# Edits to a nanobody against a TonB C-terminal domain-containing protein

## The surface covered

The target is a TonB C-terminal domain-containing protein from a *Gemmatimonadales* bacterium. The binder, a nanobody, covers a loop near the start of the target, rich in both hydrophobic and charged residues, and a β-strand close to the target's end. Everything reported here, complexes and changes in binding alike, was computed; nothing was measured.

Target sequence: MGPGSGRGAGEGGAIRPPELRDLAFPFDNPPKELRGASLDVTFWVRMDGRVERYRVQPQITDRGYARKFDEVIRAFRFTPARAPDGSRIAGTTTVTFTLPGKRSS

Starting nanobody: QVQLQESGGGLVQPGGSLRLSCIASGRTSSIYAMGWFRQVPGKERTFVSGITWRGGSAYYVNSVKGRFTISRDRAKNTVYLQMNSLKPEDTAVYYCAAKLGTIGGFYWGQGTQVTVSS

Co-folded model of the target and the binder:
């Protein structure tokens, strides 16, 4: 009875995506064009749970905000994706960030 | 240094709603973010939603986006999770979490059970 043994119906059908294990966050003072926006961030996550790369939509054009965002996002940690047999693999997931509208503190 | 106390769990029918609360106490001045994770027996604790303490940026796992809303009241050191359109797959123990500073680990509450069943 080794790893991944058992009936596995919920485990065996599909790849399980990475899941966020951190509450580290983008900066709360977005540039005016992004106030109230929802940013969809797709993460490519390594087998060790670290961020390999990401894509953000809409793109962040303010250079200062983009640099700070990049620093925070690369510090995120995830559970790795899981193959149908339960083994760790690289994978992708998308997290949606809703930025403050006008009352940011 | 920070203690977290959840409340608001319970039994509800599919399509129903619940509102979870989590009150932080102790050395709360350095809270950077708070959020919610959930755990089904035999599985890992997984992220549900988080919110930054000062700015209020909210984050959601895709399976709850549009149904769950996280909010916070800084004066009361409380984070809330409004859970609408609940489904049986939302059944889990929900844990409040707090992060102090941008680096470091979490403080966890004891959990509150949410059961969605007909």
């Amino acid at each position: 009875m080794g790893p991944g043994s058992g009936r596995g119906a919920g485990e065996g059908g599909a790849i399980r995506p990475p899941e966020l294990r951190d509450l580290a966050f983008p900066f709360d003072n977005p540039p005016k064009e992004l106030r109230g926006a929802s940013l969809d961030v797709t993460f490519w996550v390594r087998m060790d749970g670290r961020v390999e790369r990401y894509r953000v939509q809409p793109q962040i054009t303010d250079r200062g905000y983009a640099r700070k965002f990049d620093e925070v996002i690369r510090a995120f940690r995830f559970t790795p994706a899981r193959a149908p047999d339960g083994s760790r693999i690289a994978g992708t997931t998308t997290v949606t960030f809703t930025l403050p509208g006008k009352r940011s503190s | 240094q920070v203690q977290l106390q959840e409340s608001g769990g319970g039994l509800v029918q599919p399509g129903g709603s619940l509102r979870l609360s989590c009150i932080a106490s102790g050395r709360t001045s350095s809270i950077y973010a708070m959020g919610w994770f959930r755990q089904v027996p035999g599985k890992e604790r997984t992220f549900v939603s988080g919110i930054t303490w000062r700015g209020g940026s909210a984050y959601y796992v895709n399976s709850v986006k549009g149904r769950f809303t996280i909010s916070r009241d800084r004066a009361k050191n409380t984070v809330y999770l409004q859970m609408n359109s609940l489904k049986p797959e939302d059944t889990a123990v929900y844990y409040c979490a707090a992060k102090l500073g941008t680096i470091g680990g979490f403080y966890w509450g004891q959990g509150t059970q949410v059961t969605v069943s007909s």

Residues are numbered sequentially along each chain, not by an antibody scheme.

In the starting model, the target's loop offered Leu20, Leu23 and Phe25 as hydrophobic contacts, with Glu19, Arg21, Asp22 and Asp28 supplying charge. The binder met it with Tyr32 and Ala33 from CDR1, framework Phe37 and Phe47, and Lys99 and Phe106 from CDR3. CDR2 reached the strand, where binder Ala58 hydrogen-bonded backbone to backbone with target Thr98 and binder Tyr59 lay against target Phe25 and Phe97. Each variant below was made from the best design so far and compared with it.

## R54N

The edit R54N, in CDR2, was predicted to be tolerated, with no clear change in binding, and the starting design was kept. Arg54 had only grazed target Asp28 and Ser105, and Asn54 still grazed Asp28. Elsewhere, hydrogen bonds from binder Thr46, Asn62 and Lys65 to the target were no longer seen, while Ala33 gained a contact with target Leu23. The small effect probably reflects how little the side chain at 54 was doing.

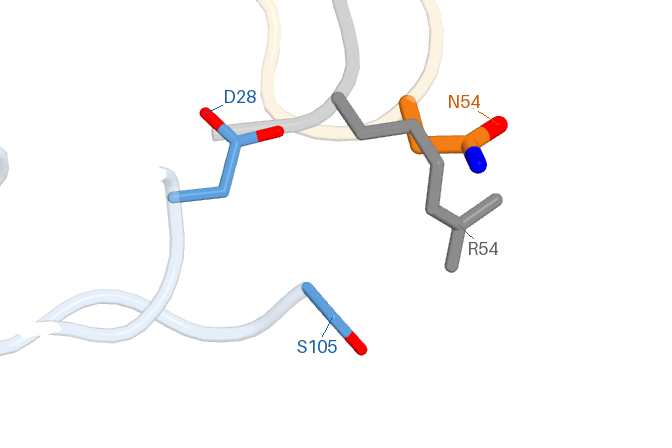
Binder edit R54N, with the old side chain in gray, the new one in orange and target residues Asp28 and Ser105 in blue. Here and below, any dashes link polar atoms that lie close in one sampled model; the text goes by what most predictions agree on, which may be fewer bonds.

## F106E

At the CDR3 position 106, F106E exchanged an aromatic ring for a negative charge. It too was predicted to be tolerated, leaving binding about level, and was not carried forward. Phe106 had lain against target Asp22 and Leu23. Glu106 could not be placed reliably in the model, so the contacts do not explain why the exchange cost so little.

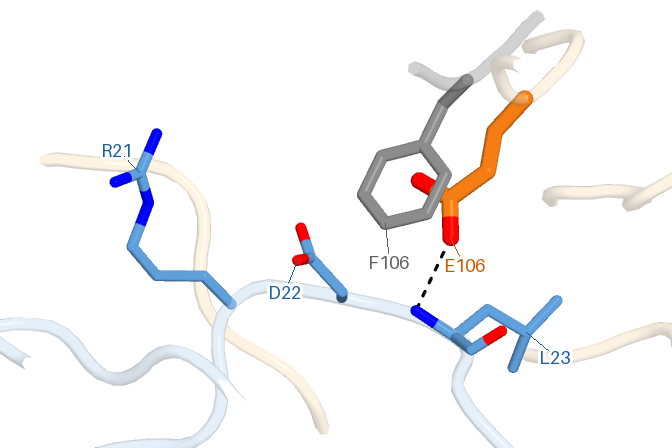
Binder edit F106E, shown with target residues Arg21, Asp22 and Leu23.

## G55N + Y59L

This variant joined two CDR2 edits, G55N and Y59L. The pair was predicted to be plainly advantageous and became the best design so far. Gly55 had made a hydrogen bond to target Asp28 through its own backbone; Asn55 made one through its side chain and also contacted target Asp28 and Pro100. Tyr59 had rested on target Phe25 and Phe97, whereas Leu59 reached target Leu23 and Val95 as well. Binder Lys65 gained a salt bridge with target Asp40, and binder Thr52 lost its hydrogen bond to Asp28. An aliphatic side chain plausibly suits this hydrophobic patch, but the two edits came together and the gain cannot be divided between them.

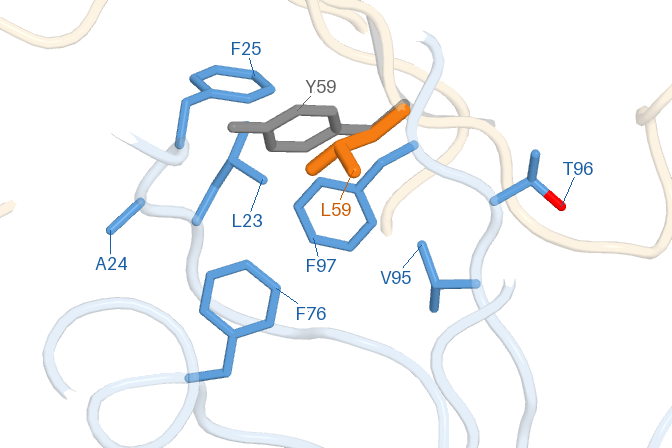
Binder edit Y59L, shown with target residues Leu23, Ala24, Phe25, Phe76, Val95, Thr96 and Phe97.

## L59F

L59F put an aromatic ring back at position 59, this time without the hydroxyl of the original Tyr. It was predicted to be severely damaging, and Leu59 was retained. Leu59 had contacted target Leu23, Phe25, Val95 and Phe97; no dependable position was found for Phe59. Since Phe is also hydrophobic, loss of greasy character cannot be the reason. Its larger, stiffer ring may fit less well, although the starting design held a Tyr here, so the size of the penalty remains partly unexplained.

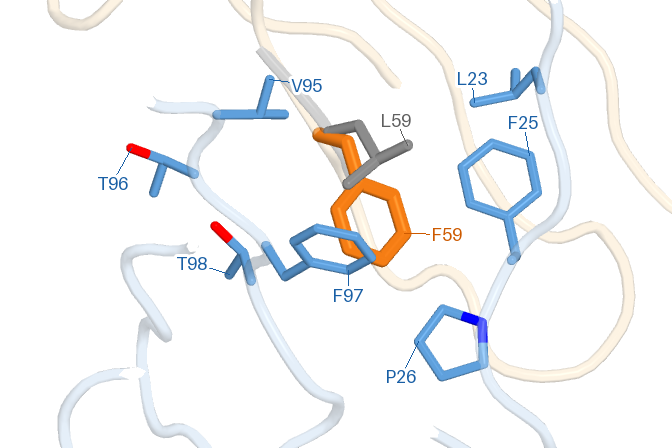
Binder edit L59F, with the variant laid onto the earlier design's pose, and target residues Leu23, Phe25, Pro26, Val95, Thr96, Phe97 and Thr98.

## F106P

With F106P, the CDR3 ring gave way to a compact, rigid Pro. The edit was predicted to be tolerated, neither better nor worse, and the best design so far was unchanged. Phe106 had contacted target Asp22 and Leu23, while Pro106 only grazed Asp22. Binder Phe37 picked up a contact with Asp22, which may have made up for some of the loss. As with Glu106, the ring itself appeared dispensable.

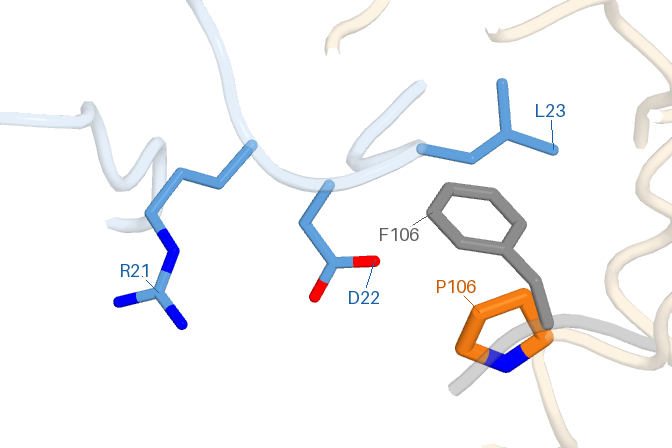
Binder edit F106P, shown with target residues Arg21, Asp22 and Leu23.

## L59D

L59D placed a negative charge at the CDR2 position facing the target's hydrophobic strand residues. The prediction was of a severely damaging change, so Leu59 stayed. Its contacts with target Leu23, Phe25, Val95 and Phe97 had no reliable counterpart for Asp59, whose position was uncertain. The likely reason is polarity: a charged side chain gains little among Leu, Phe and Val.

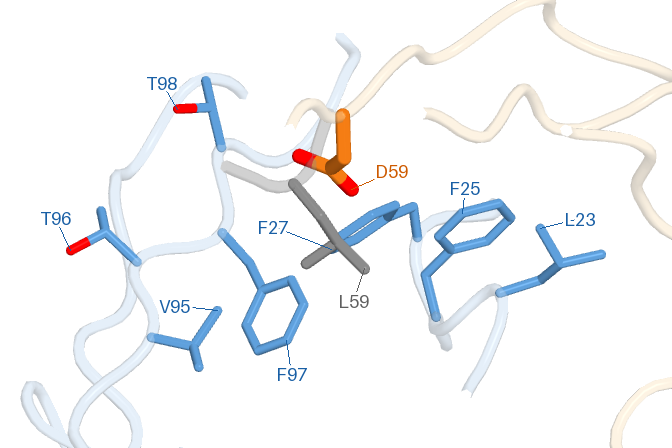
Binder edit L59D, shown with target residues Leu23, Phe25, Phe27, Val95, Thr96, Phe97 and Thr98.

## T52Y + K99V

Here T52Y in CDR2 was combined with K99V in CDR3. Together they were predicted to be severely damaging, and neither was kept. Thr52 had lain against target Phe25, and the side chain of Lys99 had hydrogen-bonded to the backbone of target Leu23. Neither replacement was modelled with confidence. Val cannot form the side-chain hydrogen bond that Lys made, and Tyr is much bulkier than Thr; either could contribute, but the variant does not separate them.

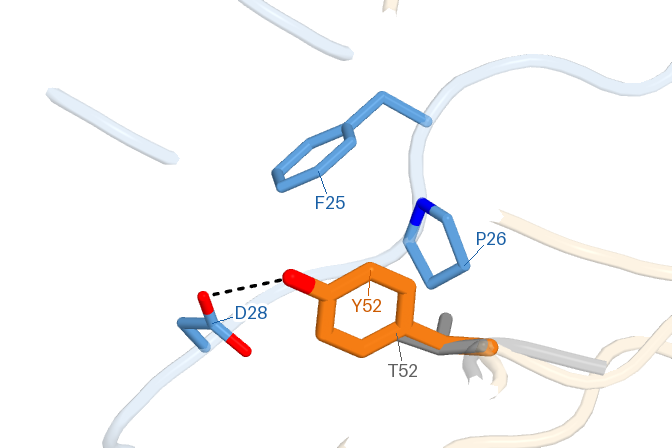
Binder edit T52Y, shown with target residues Phe25, Pro26 and Asp28.

## G50Q + I51Y

Two neighbouring CDR2 residues were enlarged in this variant, G50Q and I51Y. The combination was predicted to be severely damaging and was dropped. Gly50 had made only slight contact with target Leu23 and Phe25, and Ile51 only slight contact with Phe25. The new side chains had no trustworthy placement. Added bulk in a closely approached part of the interface is a reasonable suspect, though the share of each edit is unknown.

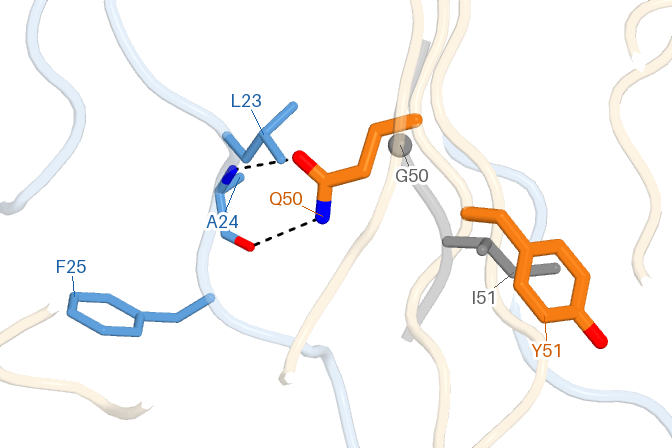
Binder edits G50Q and I51Y, shown with target residues Leu23, Ala24 and Phe25.

## R54G

R54G removed the whole side chain at position 54 in CDR2. It was predicted to be tolerated, with binding about the same, and Arg54 remained in the best design so far. In that design Arg54 formed a salt bridge with target Asp28; Gly54 had no lasting contact with the target. The bridge therefore seems to have contributed little, as can happen when a charged pair gains no more from each other than from water.

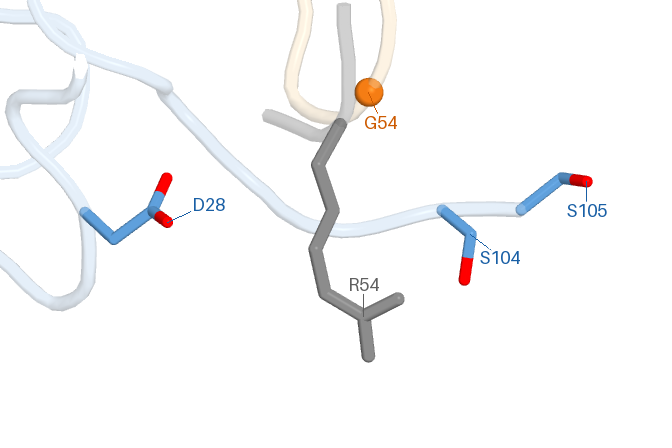
Binder edit R54G, shown with target residues Asp28, Ser104 and Ser105.

## G56Q

G56Q gave CDR2 a long polar side chain in place of none. The variant was predicted to be tolerated, with no real shift in binding, and was not adopted. Neither Gly56 nor Gln56 kept a lasting contact with the target, which fits the outcome. The one recorded gain was next door, where binder Ser57 came to rest against target Pro100.

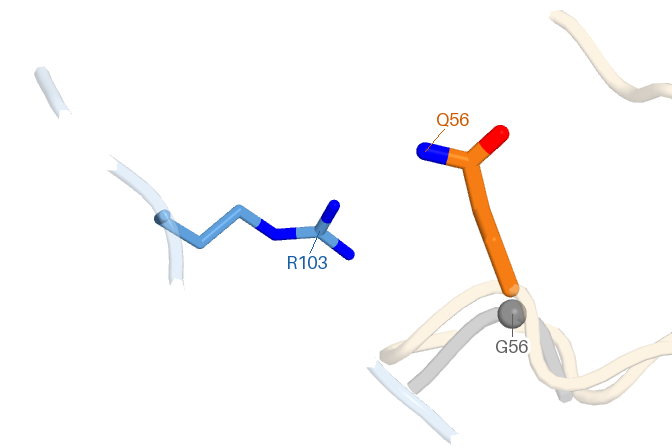
Binder edit G56Q, shown with target residue Arg103.

## F106L

In CDR3, F106L replaced the aromatic ring with a smaller, aliphatic side chain. This was predicted to be strongly advantageous, and Leu106 entered the best design so far. Phe106 had touched target Asp22 and Leu23; Leu106 kept only the contact with Leu23, while binder Lys99 gained one there. An aliphatic side chain may simply be a better partner for Leu23, but one contact exchanged for another hardly accounts for so large a gain.

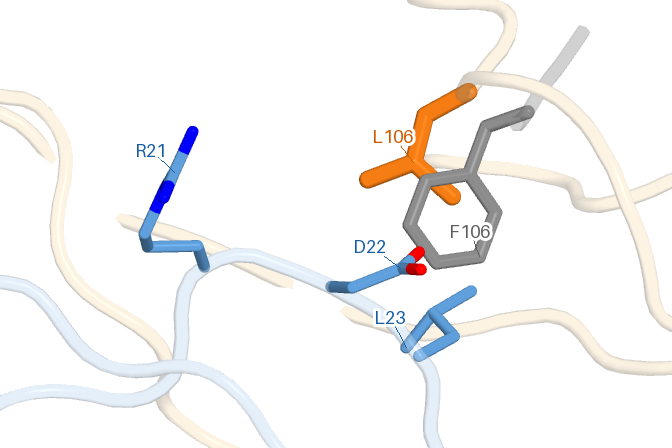
Binder edit F106L, shown with target residues Arg21, Asp22 and Leu23.

## S57I

S57I exchanged a small polar residue of CDR2 for a branched hydrophobic one. The edit was predicted to be plainly advantageous and was carried forward. Ser57 had lain against target Phe97. Ile57 made lighter contacts, but with many more residues: target Phe25, Phe27, Pro30, Phe97, Thr98 and Pro100. Most of these are hydrophobic, which probably favours Ile over Ser.

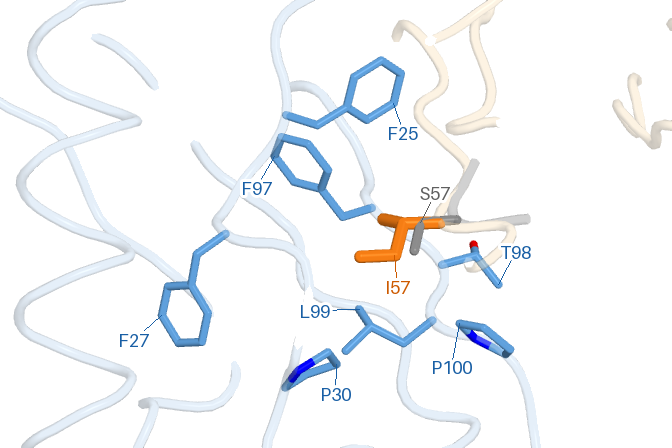
Binder edit S57I, shown with target residues Phe25, Phe27, Pro30, Phe97, Thr98, Leu99 and Pro100.

## N55G + L59Y

The variant N55G + L59Y returned both CDR2 positions to their starting residues, now alongside Leu106 and Ile57. It was predicted to be plainly damaging, and Asn55 and Leu59 were kept. Gly55 retained a backbone hydrogen bond to target Asp28 but lost the side-chain hydrogen bond that Asn55 had made to that residue's backbone. Tyr59 gained contacts with target Leu20, Leu23 and Ala24, plus a hydrogen bond to the backbone of Ala24, yet gave up Phe25. Binder Phe47 also lost Leu23. The result agrees with the earlier gain from the opposite pair, and again does not say which position matters more.

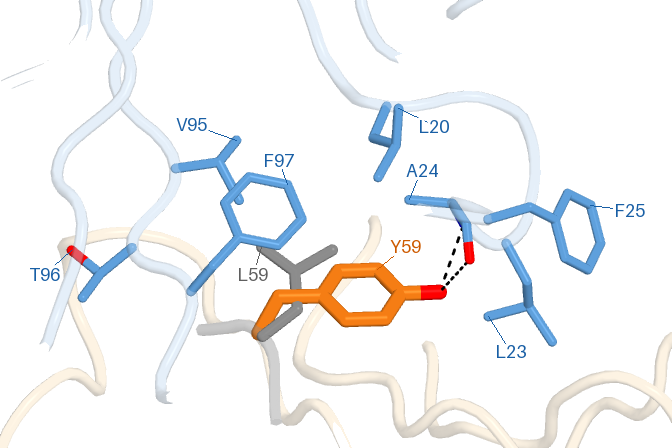
Binder edit L59Y, shown with target residues Leu20, Leu23, Ala24, Phe25, Val95, Thr96 and Phe97.

## A33S

A33S added a single hydroxyl in CDR1. It was predicted to be plainly advantageous, and Ser33 joined the best design so far. Ala33 had lain against target Leu23 and Phe25; Ser33 instead hydrogen-bonded through its side chain to the backbone of Leu23. Binder Tyr32 gained contacts with target Ala24 and Pro26, and binder Asn55 a hydrogen bond to the backbone of target Phe27. The likely benefit is a polar group small enough to fit and able to hydrogen-bond, which Ala cannot do with its side chain.

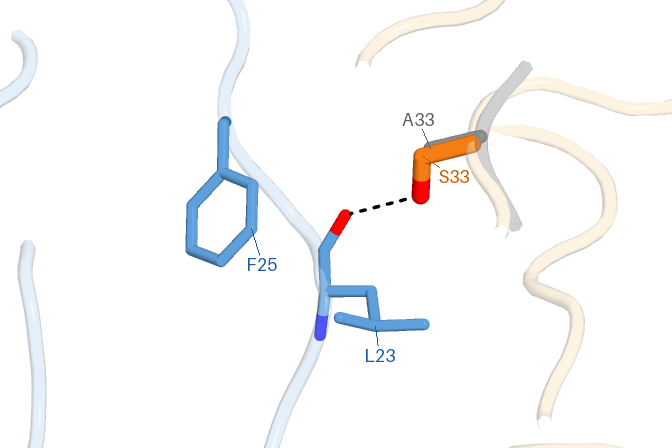
Binder edit A33S, shown with target residues Leu23 and Phe25.

## G50L

G50L tested bulk at position 50 of CDR2 without any change at 51. It was predicted to be severely damaging, and Gly50 was retained. Leu50 did contact target Leu23 and Phe25, where Gly50 had only brushed Leu23, and binder Glu44 gained a salt bridge with target Arg82. Against that, binder Tyr32 lost Phe25, and Asn55 lost its hydrogen bonds to the backbone of Phe27 and to Asn29. Probably the larger side chain displaced better contacts around it.

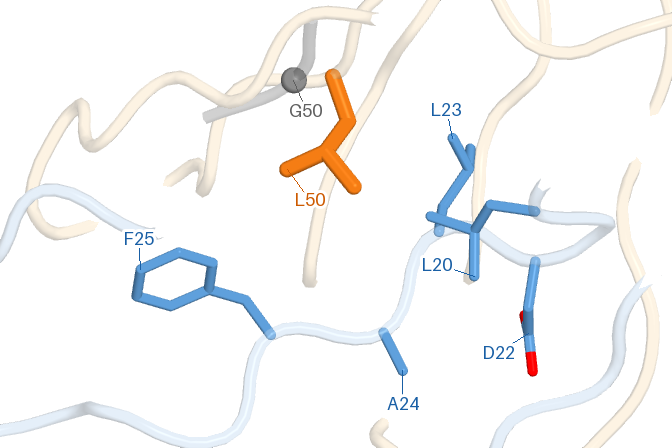
Binder edit G50L, shown with target residues Leu20, Asp22, Leu23, Ala24 and Phe25.

## N55G + L106A

This variant paired N55G in CDR2 with L106A in CDR3, trimming both side chains. It was predicted to be severely damaging and was set aside. Asn55's hydrogen bonds to the backbone of target Phe27 and to Asn29 gave way to a backbone hydrogen bond from Gly55 to Asp28. Ala106 lost the contact with target Leu23, and the binder as a whole shifted on the target. Ala offers less hydrophobic surface than Leu, but the penalty belongs to the pair and cannot be assigned to either edit.

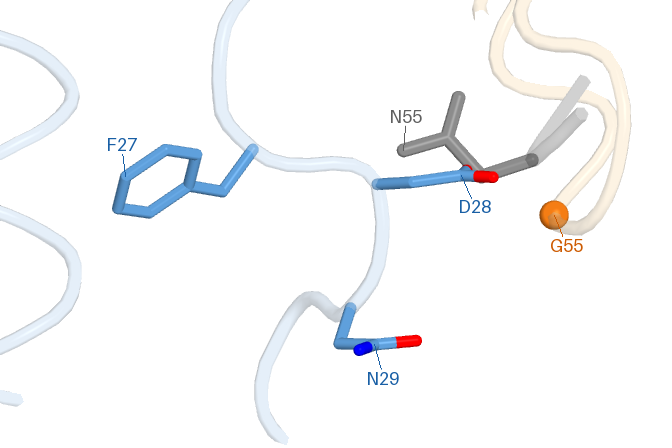
Binder edit N55G, shown with target residues Phe27, Asp28 and Asn29.

## S33L

S33L replaced the small hydroxyl-bearing residue of CDR1 with a larger hydrophobic one. The change was predicted to be severely damaging, so Ser33 stayed. Leu33 lay against target Leu23 but could not form the side-chain hydrogen bond that Ser33 had made to its backbone. Binder Tyr32 lost Ala24, and Lys99 lost both Asp22 and Leu23. Excess size together with the missing hydrogen bond is the likeliest cause.

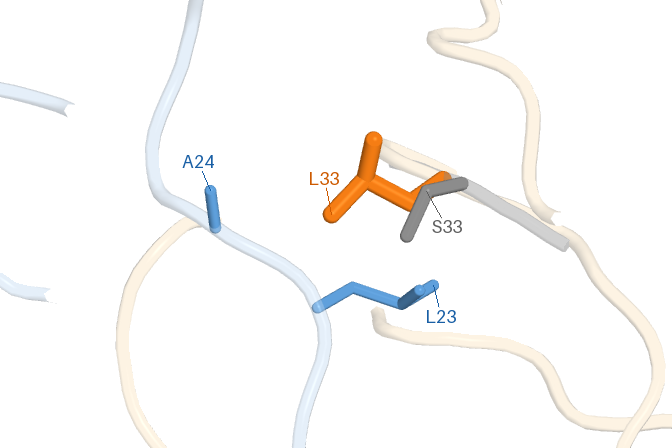
Binder edit S33L, shown with target residues Leu23 and Ala24.

## L59I

L59I exchanged one aliphatic residue of CDR2 for another of the same size. It was predicted to be tolerated, with binding about equal, and Leu59 was kept. Ile59 held on to target Phe25, Val95 and Phe97 and lost only Phe76. Binder Phe47 gained Phe25, and binder Arg72 a hydrogen bond to the backbone of target Ser105. Similar size and hydrophobicity plausibly explain the similar result.

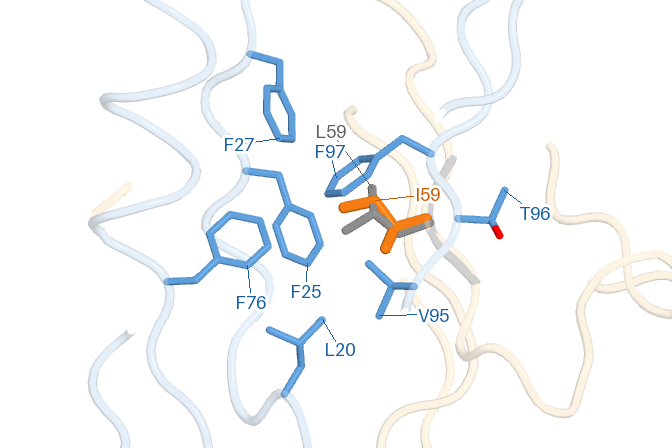
Binder edit L59I, shown with target residues Leu20, Phe25, Phe27, Phe76, Val95, Thr96 and Phe97.

## G35M

G35M introduced a long, flexible hydrophobic side chain in CDR1. It was predicted to be tolerated, without a clear gain or loss, and Gly35 was retained. Gly35 had scarcely met target Leu23, whereas Met35 contacted both Asp22 and Leu23. Binder Ser33, Thr52 and Leu59 also gained Leu23, but Phe37 and Phe47 lost it, and Tyr32 lost its hydrogen bond to the backbone of Phe25. Gains and losses appear to have roughly cancelled.

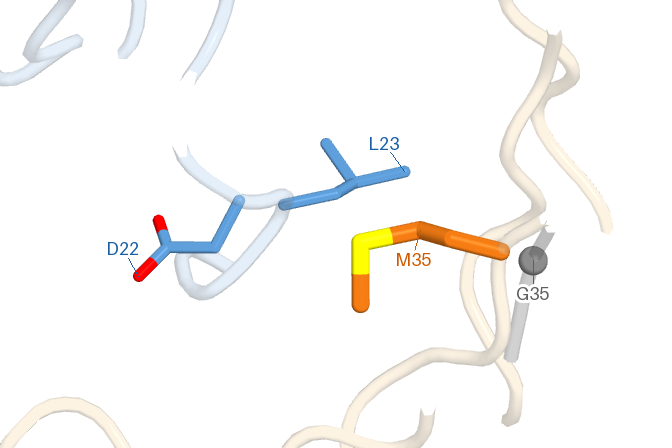
Binder edit G35M, shown with target residues Asp22 and Leu23.

## The overall best design

The overall best was the design carrying A33S, G55N, S57I, Y59L and F106L, predicted to bind far better than the starting nanobody.

Final nanobody: QVQLQESGGGLVQPGGSLRLSCIASGRTSSIYSMGWFRQVPGKERTFVSGITWRNGIALYVNSVKGRFTISRDRAKNTVYLQMNSLKPEDTAVYYCAAKLGTIGGLYWGQGTQVTVSS

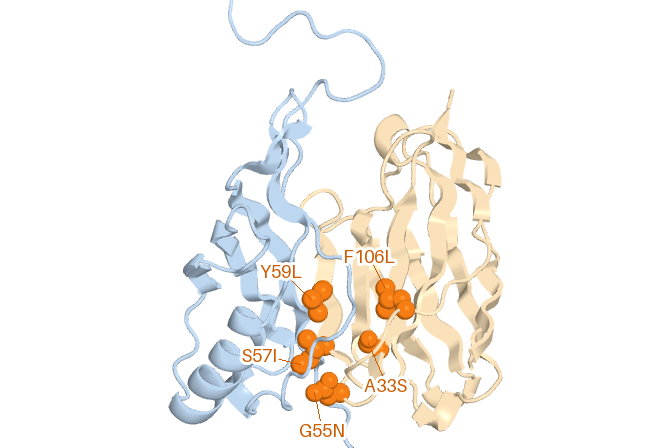
The whole final complex, with the target in pale blue, the binder in pale orange and the side chains that differ from the start as orange spheres.

## What this target wants from a binder

The predictions favor a binder that meets the target's Leu23–Phe25 loop and its Val95–Phe97 strand with well-sized hydrophobic side chains, and adds hydrogen bonds where the loop exposes its backbone.

Position 59 calls for a medium aliphatic residue: Leu and Ile were predicted to be equivalent, while Asp and Phe were severely damaging. Tyr fared worse than Leu only in variants that also changed position 55. At that position Asn is favored over Gly for its side-chain hydrogen bonds, though it was never tested alone. Position 57 favors Ile over Ser, near Phe27 and Leu99 of the target.

In CDR1, position 33 wants a small side chain that can hydrogen-bond to the backbone of Leu23; Ser outdid Ala, and Leu was severely damaging. In CDR3, position 106 favors Leu. Phe, Glu and Pro were about equal to one another there, and Ala was tried only alongside N55G, so its poor showing is not firm evidence against it.

Bulk at position 50 is best avoided, since Leu alone was severely damaging. Changes at 51, 52 and 99 call for caution, because they failed only in combinations. Lys99 is nonetheless worth keeping for its modelled salt bridge with target Asp22. Positions 35, 54 and 56 tolerated the edits tried and offer room for change, but little predicted gain. Tyr32, Phe37, Phe47, Ala58 and Asn62 also contact the target in the final model; they were never varied, so their importance is inferred from contacts alone.